A threonine in a short loop, just ahead of a helix that begins with a glutamate and two glutamines, marks the polar center of this site on HpaR, the homoprotocatechuate degradation operon regulator from Alphaproteobacteria. The binder is a 70-residue, three-helix miniprotein. Every structure and outcome here comes from a computational model, and none has been checked by experiment.

Target sequence: MEARLTNPPETNRSLPIALLRAREKVMGPIRTMLSDVGVTEQQWRVLRVLNERGTLDPTEIAERSCLLLPSLTRILQTLEGKELITRAPHPTDRRKQLVTITQAGRQLIVDNMEESRRLNAWLKESFGNEKLEQLLDLLNELDTLERT

Starting binder: ESLFERMLRAADKEGVMDRLKTPDEIEDWLVKNFAAEAAKEMGAEQAKERLAELGHQFHAVFQYLRSLRQ

The predicted pose of the binder on its target:
């Protein structure tokens, strides 16, 4: 039997495909909002990490934002050009840099956090709060699995 | 039907899983076929980032699906 991407038979019950579809459903509206704001989803994720954690080096930003370092390097260049972050040499290792969100970057997050809250409210109303909590519990459990 | 669903259906119809083997090849195919529509929907910068990300995501899913044939 040949595996298919879209047909409703057995391949629609493939976990990797189901997760990809679900992620797109949740994130699609957020990407549309972000395009009006002037940042991409990955840029937004970096800004949120910096806003929550303060000044960080690029390795820690990459880990917390789930980005590869080459991708992060390009994102930091863009965010600096938009004046949403600043970079300064590390005080003890001048080859390293420390990254800090600017007040403009913080304000961008504050002004747009309401849409994130609306998405959560929409999920609770449309999908159901009990079902959403059950889904999150299952996803967290899945995340704890280790390969053997 | 969402843009994402149209991408999946087109990839299935054109046999992309068996024809294209790398994330870059899949991204290039996505750009060729969907860049204008994606840019209209989410803006040019977001579309470029998303199509690159989808190239990697489709590649990973395709590898998984091909492994099930073995």
């Amino acid at each position: 039997m040949e595996a298919r991407l879209t047909n409703p038979p057995e391949t629609n019950r493939s976990l990797p495909i189901a997760l990809l579809r679900a992620r797109e459903k949740v994130m699609g509206p957020i990407r549309t909002m972000l395009s009006d704001v002037g940042v991409t989803e990955q840029q937004w994720r970096v800004l949120r990490v910096l806003n929550e954690r303060g000044t960080l080096d690029p390795t820690e930003i990459a880990e917390r934002s789930c980005l590869l370092l080459p991708s992060l390097t390009r994102i930091l260049q863009t965010l600096e050009g938009k004046e949403l972050i600043t970079r300064a040499p590390h005080p003890t290792d001048r080859r390293k840099q420390l990254v800090t969100i600017t007040q403009a970057g913080r304000q961008l997050i504050v002004d747009n956090m309401e849409e994130s809250r609306r998405l959560n409210a929409w999920l609770k109303e449309s999908f159901g709060n009990e079902k959403l909590e059950q889904l999150l519990d299952l996803l967290n459990e899945l995340d704890t699995l280790e390969r053997t | 039907e969402s843009l994402f669903e149209r991408m999946l259906r087109a990839a299935d119809k054109e046999g992309v899983m068996d024809r294209l083997k790398t994330p870059d090849e899949i991204e290039d195919w996505l750009v060729k076929n969907f860049a204008a529509e994606a840019a209209k929907e989410m803006g040019a910068e977001q579309a470029k980032e998303r199509l690159a990300e989808l190239g990697h995501q489709f590649h990973a899913v395709f590898q998984y699906l091909r492994s099930l044939r073995q």

The binder's third helix runs from target Thr40 to a hydrophobic patch at Pro16, Ile17 and Leu20, while its first helix lies against target Arg21. All mutations are in the binder, and each variant is made from and compared with the working design, the best so far.

What is Met17Ala/Glu49Asp/His56Glu likely to do to binding?

Prediction: Likely enhance it. In helix 3, the shorter Asp49 keeps its hydrogen bond to target Thr40 and trades backbone bonds for a hydrogen bond to target Gln43 and a salt bridge with Arg74. Glu56 hydrogen-bonds to target Ser71 and the Leu68 backbone, where histidine had no steady partner. Loop residue 17 loses only a glancing contact. The new polar bonds plausibly explain the gain, and all three mutations enter the working design.

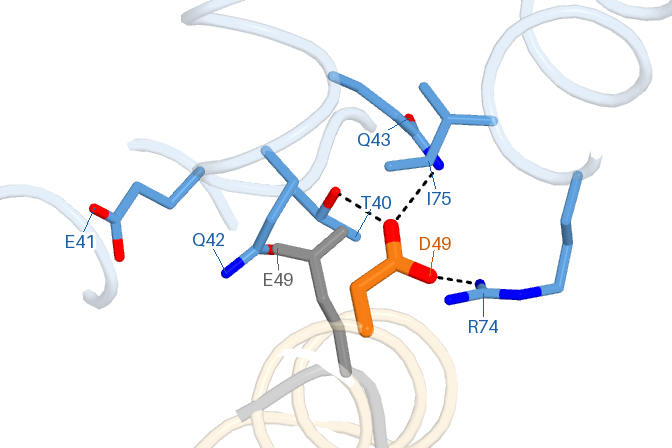
Glu49Asp near target Thr40, Gln43 and Arg74, with the old side chain gray, the new one orange and target residues blue. The close-ups each come from a single predicted structure, whose polar contacts are dashed; only those that persist from model to model count as bonds in the text.

Does the Glu5Lys/Leu65Ala/Arg69Pro variant outperform the working design at binding?

Prediction: No, it underperforms. Lys5, in helix 1, cannot keep glutamate's salt bridge with target Arg21. Near the end of helix 3, the small Ala65 gives up leucine's packing against target Ala3, Leu5 and Ile17. Position 69 has no steady contact either way. The working design stands.

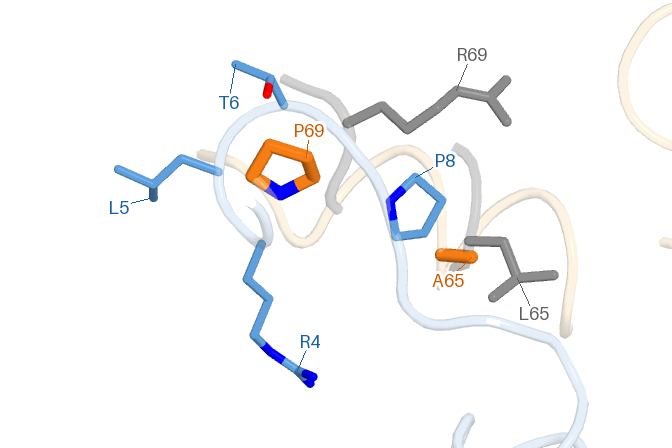
Leu65Ala/Arg69Pro near target Leu5 and Pro8, with the old binder laid onto the new pose.

Would the Gln46Glu/Glu53Leu/Phe62Leu variant bind the target more weakly than the working design, or more strongly?

Prediction: More weakly, most likely. Glu46 lacks glutamine's hydrogen-bond donor, loses the bond to the target's Arg31 backbone and puts negative charge near target Glu41. Leu53 still rests on target Gln42 but forfeits the hydrogen bond to it and the salt bridge with Arg45. Leu62 touches target Leu5 as phenylalanine did, so the polar losses are the likelier cause.

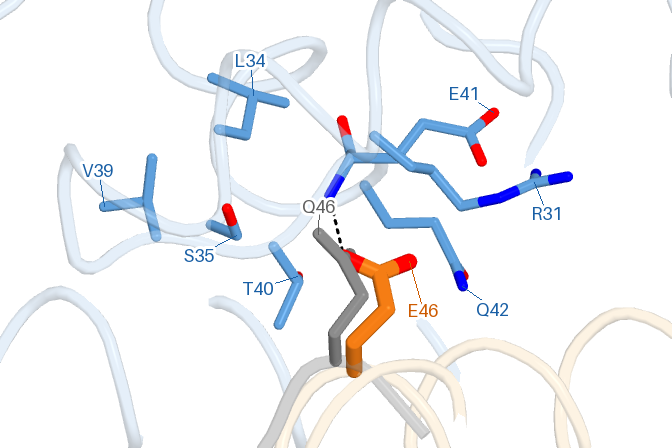
Gln46Glu near target Arg31, Thr40 and Glu41.

What is Arg9Gln/Glu45Thr/Val61Tyr likely to do to binding?

Prediction: Likely diminish it greatly. Thr45, early in helix 3, is short and uncharged, and loses glutamate's hydrogen bond to target Gln43 and salt bridge with Lys82. Gln9 lets go of target Thr6. Tyr61 covers target Pro16, Ile17 and Leu20 more fully than valine, but the added packing does not rescue the variant.

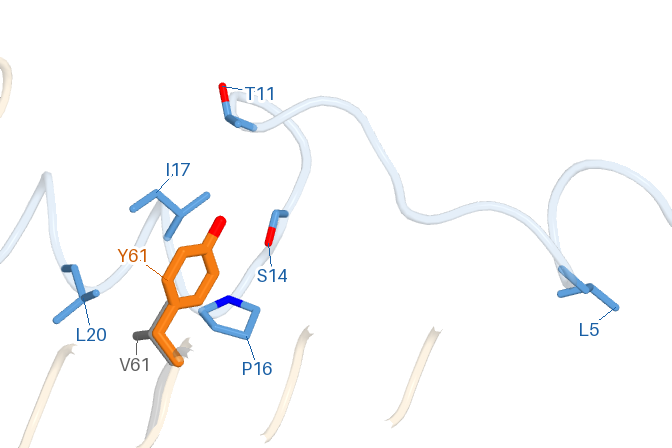
Val61Tyr near target Pro16, Ile17 and Leu20.

Does the Gln57Met/Tyr64Trp/Leu65Met variant outperform the working design?

Prediction: No, it falls short. Met57 extends its packing from target Leu20 to Arg23, and Trp64 sits on target Pro16 as tyrosine did. Met65 keeps target Ile17 but loses Ala3 and Leu5. A poorer fit at 65 is possible, though the contacts give no clear explanation.

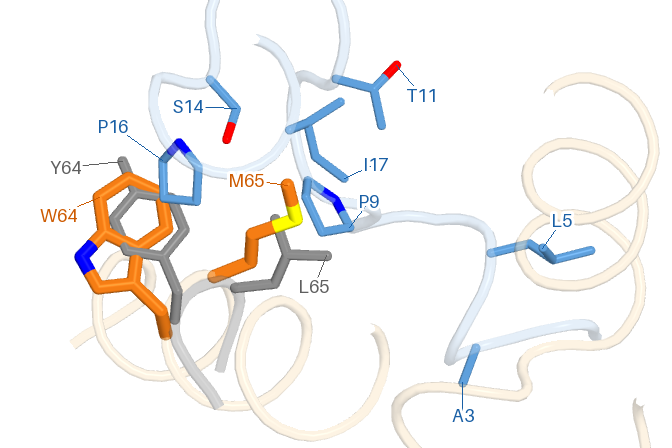
Tyr64Trp/Leu65Met near target Leu5, Pro16 and Ile17.

Would the Asp49Leu/Ala52Glu/Glu56Arg variant bind more weakly or more strongly?

Prediction: Far more weakly, most likely, and the model cannot place it reliably. Leucine cannot make Asp49's bonds to target Thr40, Gln43 and Arg74, and arginine is a poor substitute for a carboxylate that accepts hydrogen bonds at target Leu68 and Ser71. Ala52 only grazed target Arg74, so the effect of glutamate there is unclear.

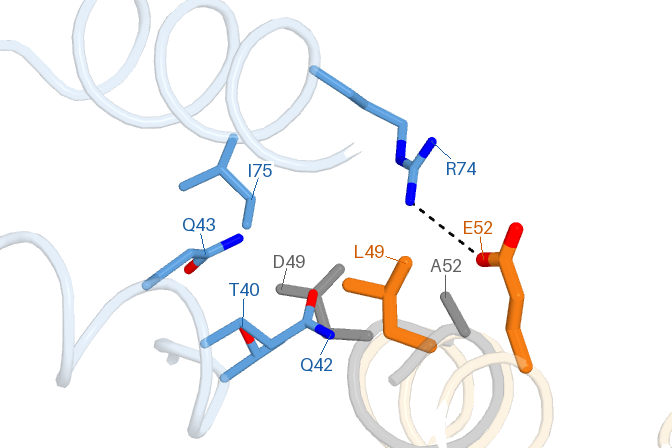
Asp49Leu/Ala52Glu near target Thr40, Gln43 and Arg74.

What is Asp12Asn/Glu56Gln/Gln57Met likely to do to binding?

Prediction: Likely diminish it. Two acids become neutral amides. Asn12, in helix 1, loses the salt bridge with target Arg4, while Gln56 keeps the hydrogen bond to target Ser71 but not the one to the Leu68 backbone. Met57 again adds packing on target Arg23. The backbone bond may depend on a charged acceptor.

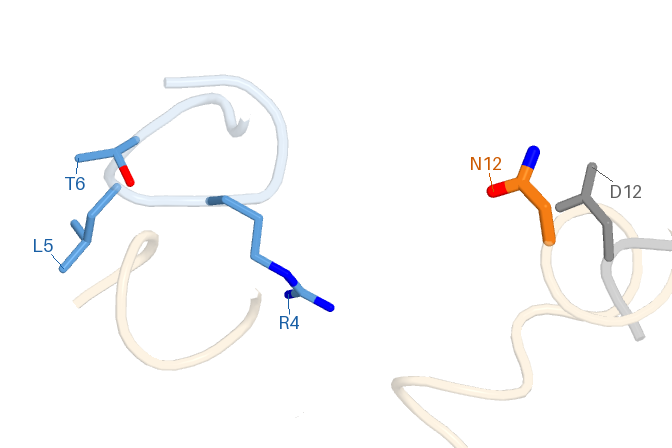
Asp12Asn near target Arg4, Leu5 and Thr6.

Does the Asp49Asn/Arg50Lys/Ala52Glu variant outperform the working design?

Prediction: No, it underperforms by a wide margin. Asn49 is about aspartate's size, yet loses its bonds to target Thr40, Gln43 and Arg74, which suggests that charge matters here. Lys50 reproduces arginine's contacts. Glu52 takes over the pairing with target Arg74, but binder Glu45 loses its bridge to target Lys82.

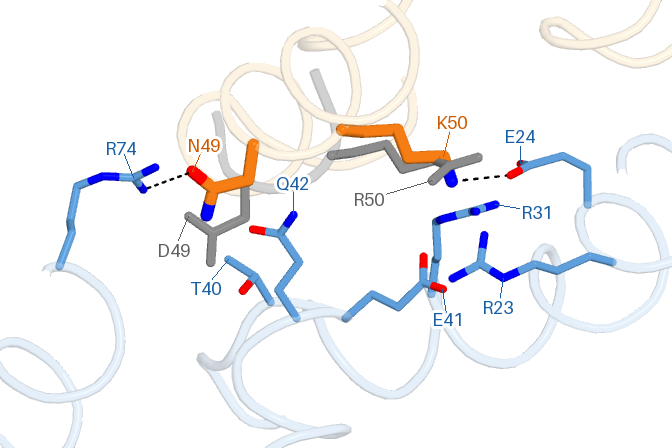
Asp49Asn/Arg50Lys near target Glu24, Arg31, Thr40 and Arg74.

Would the Arg9Gln/Glu45Lys/Arg50Gln variant bind more weakly or more strongly?

Prediction: Much more weakly, most likely, with no dependable binding mode. Lys45 reverses the charge that paired with target Lys82, a probable source of repulsion. Gln50 cannot keep arginine's salt bridge with target Glu24, and Gln9 removes the side chain that lay against target Thr6.

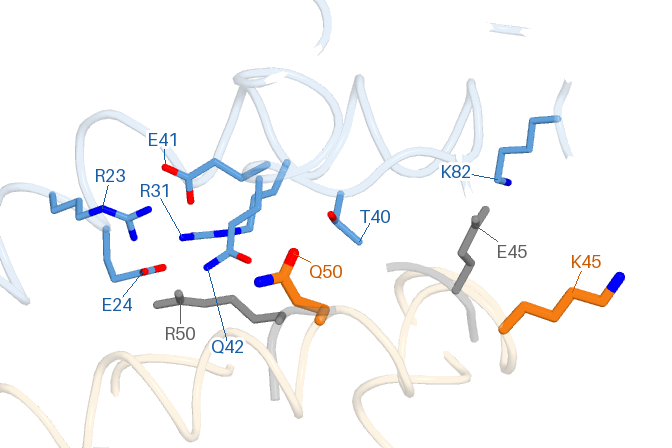
Glu45Lys/Arg50Gln near target Glu24, Arg31, Thr40 and Lys82.

What is Phe4His/Asp18Asn/Glu53Asp likely to do to binding?

Prediction: Likely diminish it sharply, leaving the binder's position uncertain. Phe4 packed against target Leu20, Arg21 and Glu24, a job less suited to the smaller, polar histidine. Asp53 keeps the charge but may be too short to reach target Gln42 and Arg45. Any relief from removing Asp18's charge near target Glu2 is not enough.

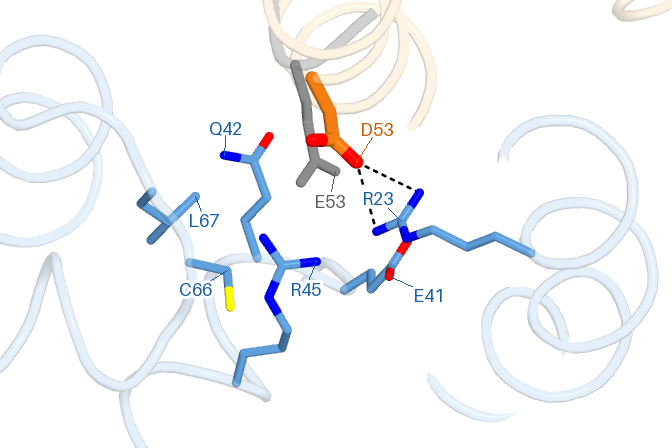
Glu53Asp near target Arg23, Gln42 and Arg45.

Does the Glu45Met/Asp49Ser/Glu56Lys variant outperform the working design?

Prediction: No, it does far worse, and no convincing complex forms in the model. Helix 3 loses the carboxylates that engaged target Lys82, Gln43, Thr40, Arg74 and Ser71. Methionine is nonpolar, serine short and lysine oppositely charged, so little of that network is likely to survive.

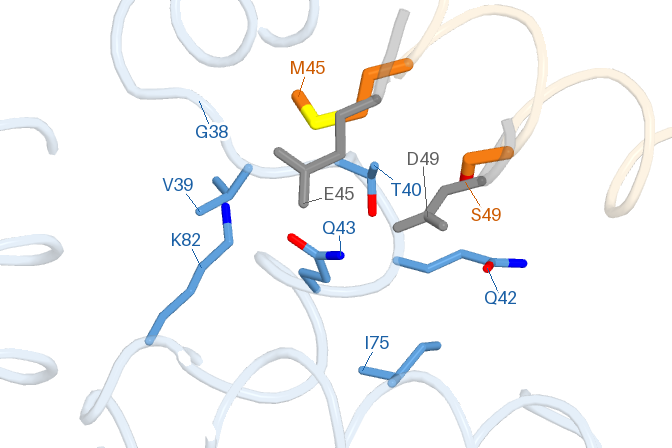
Glu45Met/Asp49Ser near target Thr40, Gln43 and Lys82.

Would the Phe4His/Gln46His/Glu56Phe variant bind more weakly or more strongly?

Prediction: Far more weakly, most likely, and its placement is unresolved. Histidine's rigid ring may not reproduce Gln46's bonds to the target backbone at Arg31 and Glu41. Phe56 cannot hydrogen-bond to target Leu68 or Ser71, and His4 again replaces a hydrophobic ring beside target Leu20.

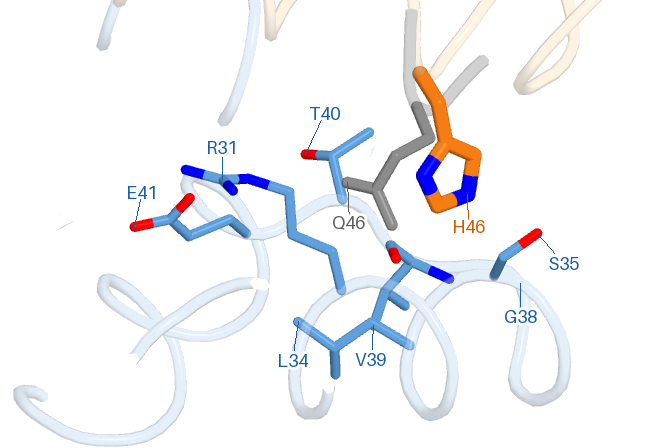
Gln46His near target Arg31, Thr40 and Glu41.

What is Asp24Glu/Arg50Tyr/Val61Ala likely to do to binding?

Prediction: Likely enhance it. Arg50 paired with target Glu24 but sat close to the positive Arg23 and Arg31. Tyr50 hydrogen-bonds to that glutamate and packs against it and Arg31, probably keeping the useful contacts without the repulsion. Ala61 settles on target Leu20, which valine only brushed, and binder position 24 has no steady contact. The binder's salt bridges to target Arg4 and, from Asp49, to Arg74 lapse, so they appear dispensable. All three mutations join the working design.

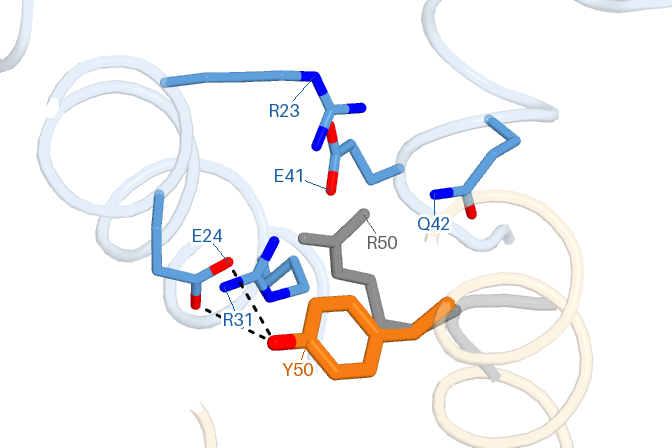
Arg50Tyr near target Arg23, Glu24 and Arg31.

Does the Met7Ala/Asp28Ala/Ala36Pro variant outperform the working design?

Prediction: No, they perform alike. These positions in helices 1 and 2 have no steady contact with the target before or after, which probably explains the tolerance. The mutations are not kept.

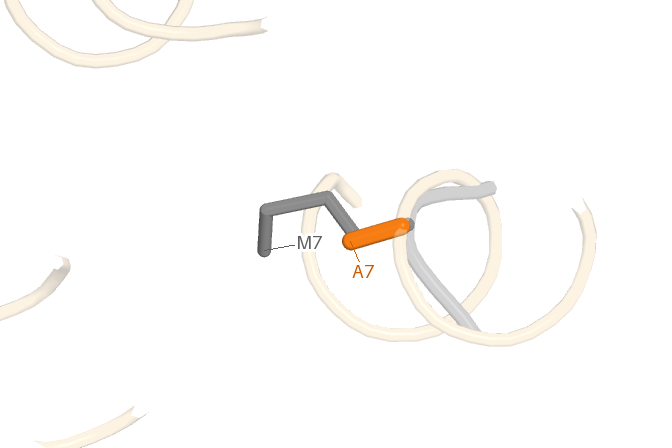
Met7Ala, with no target residue close enough to be drawn.

Would the Glu5Val/Glu45Asp/Glu53Met variant bind more weakly or more strongly?

Prediction: Much more weakly, most likely. Val5 loses the salt bridge with target Arg21. Met53 packs on target Arg23 and Gln42 but cannot keep the bridges that glutamate now makes to Arg23 and Arg45. Asp45 retains the charge yet loses target Gln43 and Lys82, suggesting that this position also needs length.

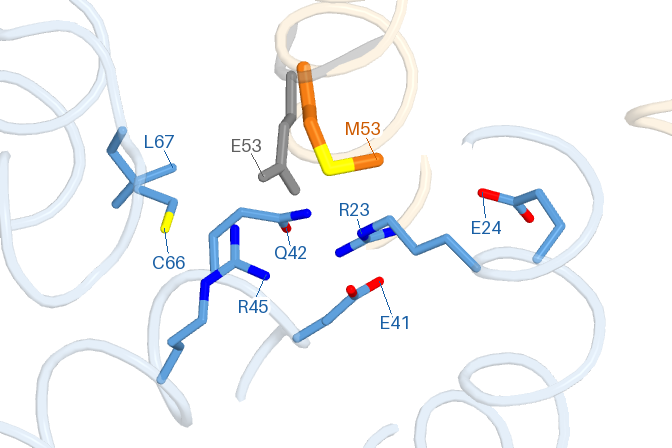
Glu53Met near target Arg23, Gln42 and Arg45.

What is Leu8Arg/Glu45Arg/Glu56Gln likely to do to binding?

Prediction: Likely diminish it greatly, and the binder shifts on the target. Arg8 keeps leucine's contact with target Ile17 and gains a hydrogen bond to Thr11, but brings positive charge near Arg21. Arg45 of the binder loses the links to target Gln43 and Lys82, and Gln56 again misses the target's Leu68 backbone. Mismatched charges plausibly drive the shift.

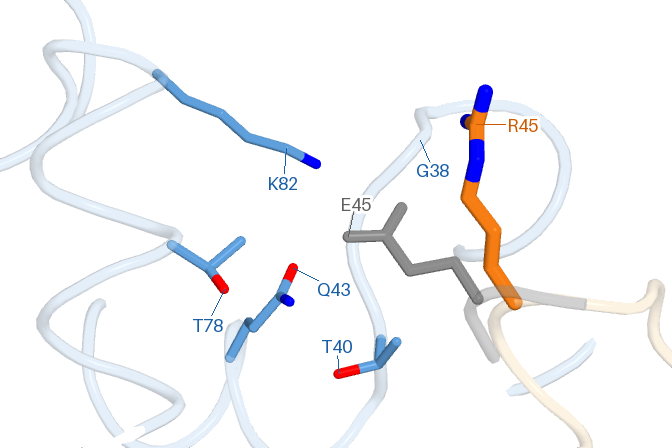
Glu45Arg near target Thr40, Gln43 and Lys82.

Does the Asp12Glu/Lys13Glu/His59Phe variant outperform the working design?

Prediction: No, the two are about level. None of the original residues has a steady target contact, and of the new ones only Glu12 skims target Thr11. Binder Asp49 regains its bridge to target Arg74 without evident benefit. The working design is unchanged.

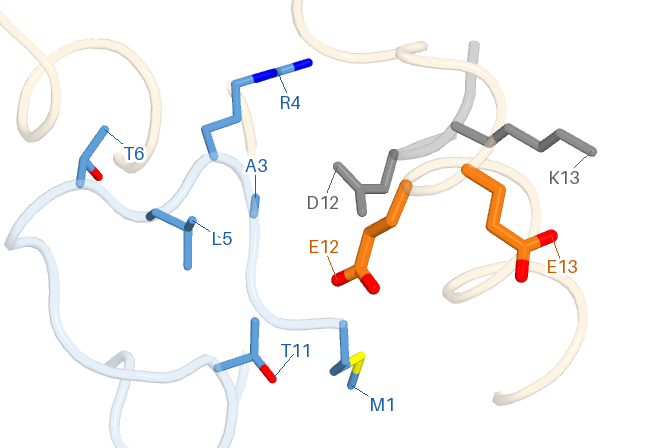
Asp12Glu/Lys13Glu near target Arg4, Thr6 and Thr11.

Would the Met42Gln/Gln46Glu/Asp49Val variant bind more weakly or more strongly?

Prediction: Far more weakly, most likely. The nonpolar Val49 still touches target Gln42 but loses the hydrogen bonds to Thr40 and Gln43. Glu46 exchanges a backbone bond for a salt bridge with target Arg31, while again sitting near the negative Glu41. Binder position 42 stays marginal. Binder Glu45 also loses target Lys82, so the disruption seems to spread along the helix.

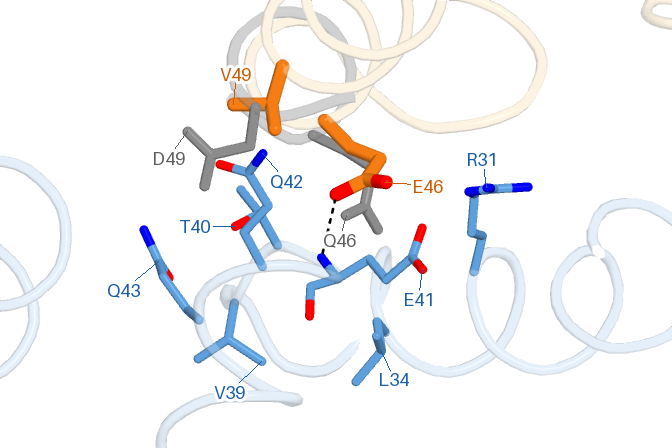
Gln46Glu/Asp49Val near target Arg31, Thr40, Glu41 and Gln43.

What is Leu8Asn/Glu53Leu/Phe58Leu likely to do to binding?

Prediction: Likely diminish it greatly. The polar Asn8 and smaller Leu58 make only slight contact where their predecessors packed on target Ile17 and Leu20, respectively. Leu53 loses the bridges to target Arg23 and Arg45 and the hydrogen bond to Gln42. Both the hydrophobic and polar parts of the interface probably suffer.

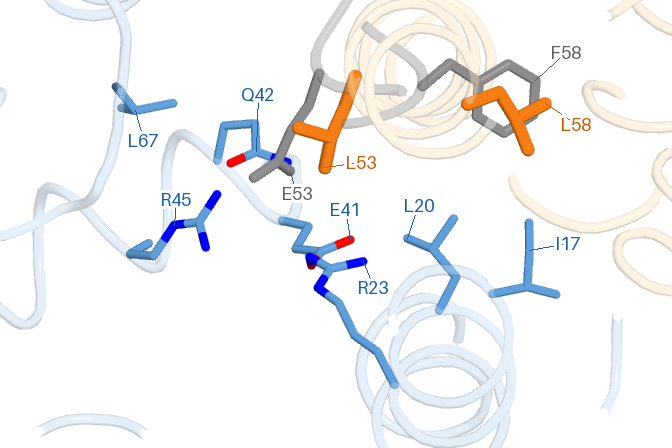
Glu53Leu/Phe58Leu near target Leu20, Arg23, Gln42 and Arg45.

The best design overall carries Met17Ala/Asp24Glu/Glu49Asp/Arg50Tyr/His56Glu/Val61Ala. It is predicted to bind far better than the start, with a confidently modelled interface.

Final binder: ESLFERMLRAADKEGVADRLKTPEEIEDWLVKNFAAEAAKEMGAEQAKDYLAELGEQFHAAFQYLRSLRQ

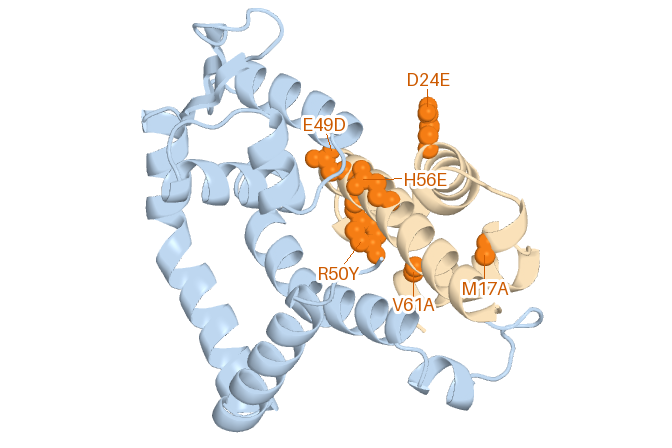
The final complex, with the target pale blue, the binder pale orange and side chains that differ from the start as orange spheres.

Because the mutations come in groups, the needs of each position are inferences. The predictions favor a row of acids along helix 3: a long Glu45 for target Gln43 and Lys82, a short Asp49 for target Thr40 and Gln43, a long Glu53 for target Arg23, Gln42 and Arg45, and Glu56 for target Ser71 and the Leu68 backbone. Between them, neutral side chains suit the target's mixed charges, with Gln46 bonding to its backbone and Tyr50 lying against its Glu24 and Arg31.

At the target's Pro16, Ile17 and Leu20 patch, the predictions favor hydrophobic packing from binder Phe4, Leu8, Phe58, Tyr64 and Leu65, with a small Ala61 sufficient. At the edges, binder Glu5 pairs with target Arg21, binder Glu27 pairs with target Arg74, and binder Pro23 rests on target Leu68. Positions away from the interface appear tolerant. The changes to avoid are neutralizing or reversing the helix 3 acids, shortening Glu45 or Glu53, putting an acid at 46, and making the hydrophobic contacts at 4, 8, 58 or 65 smaller or more polar.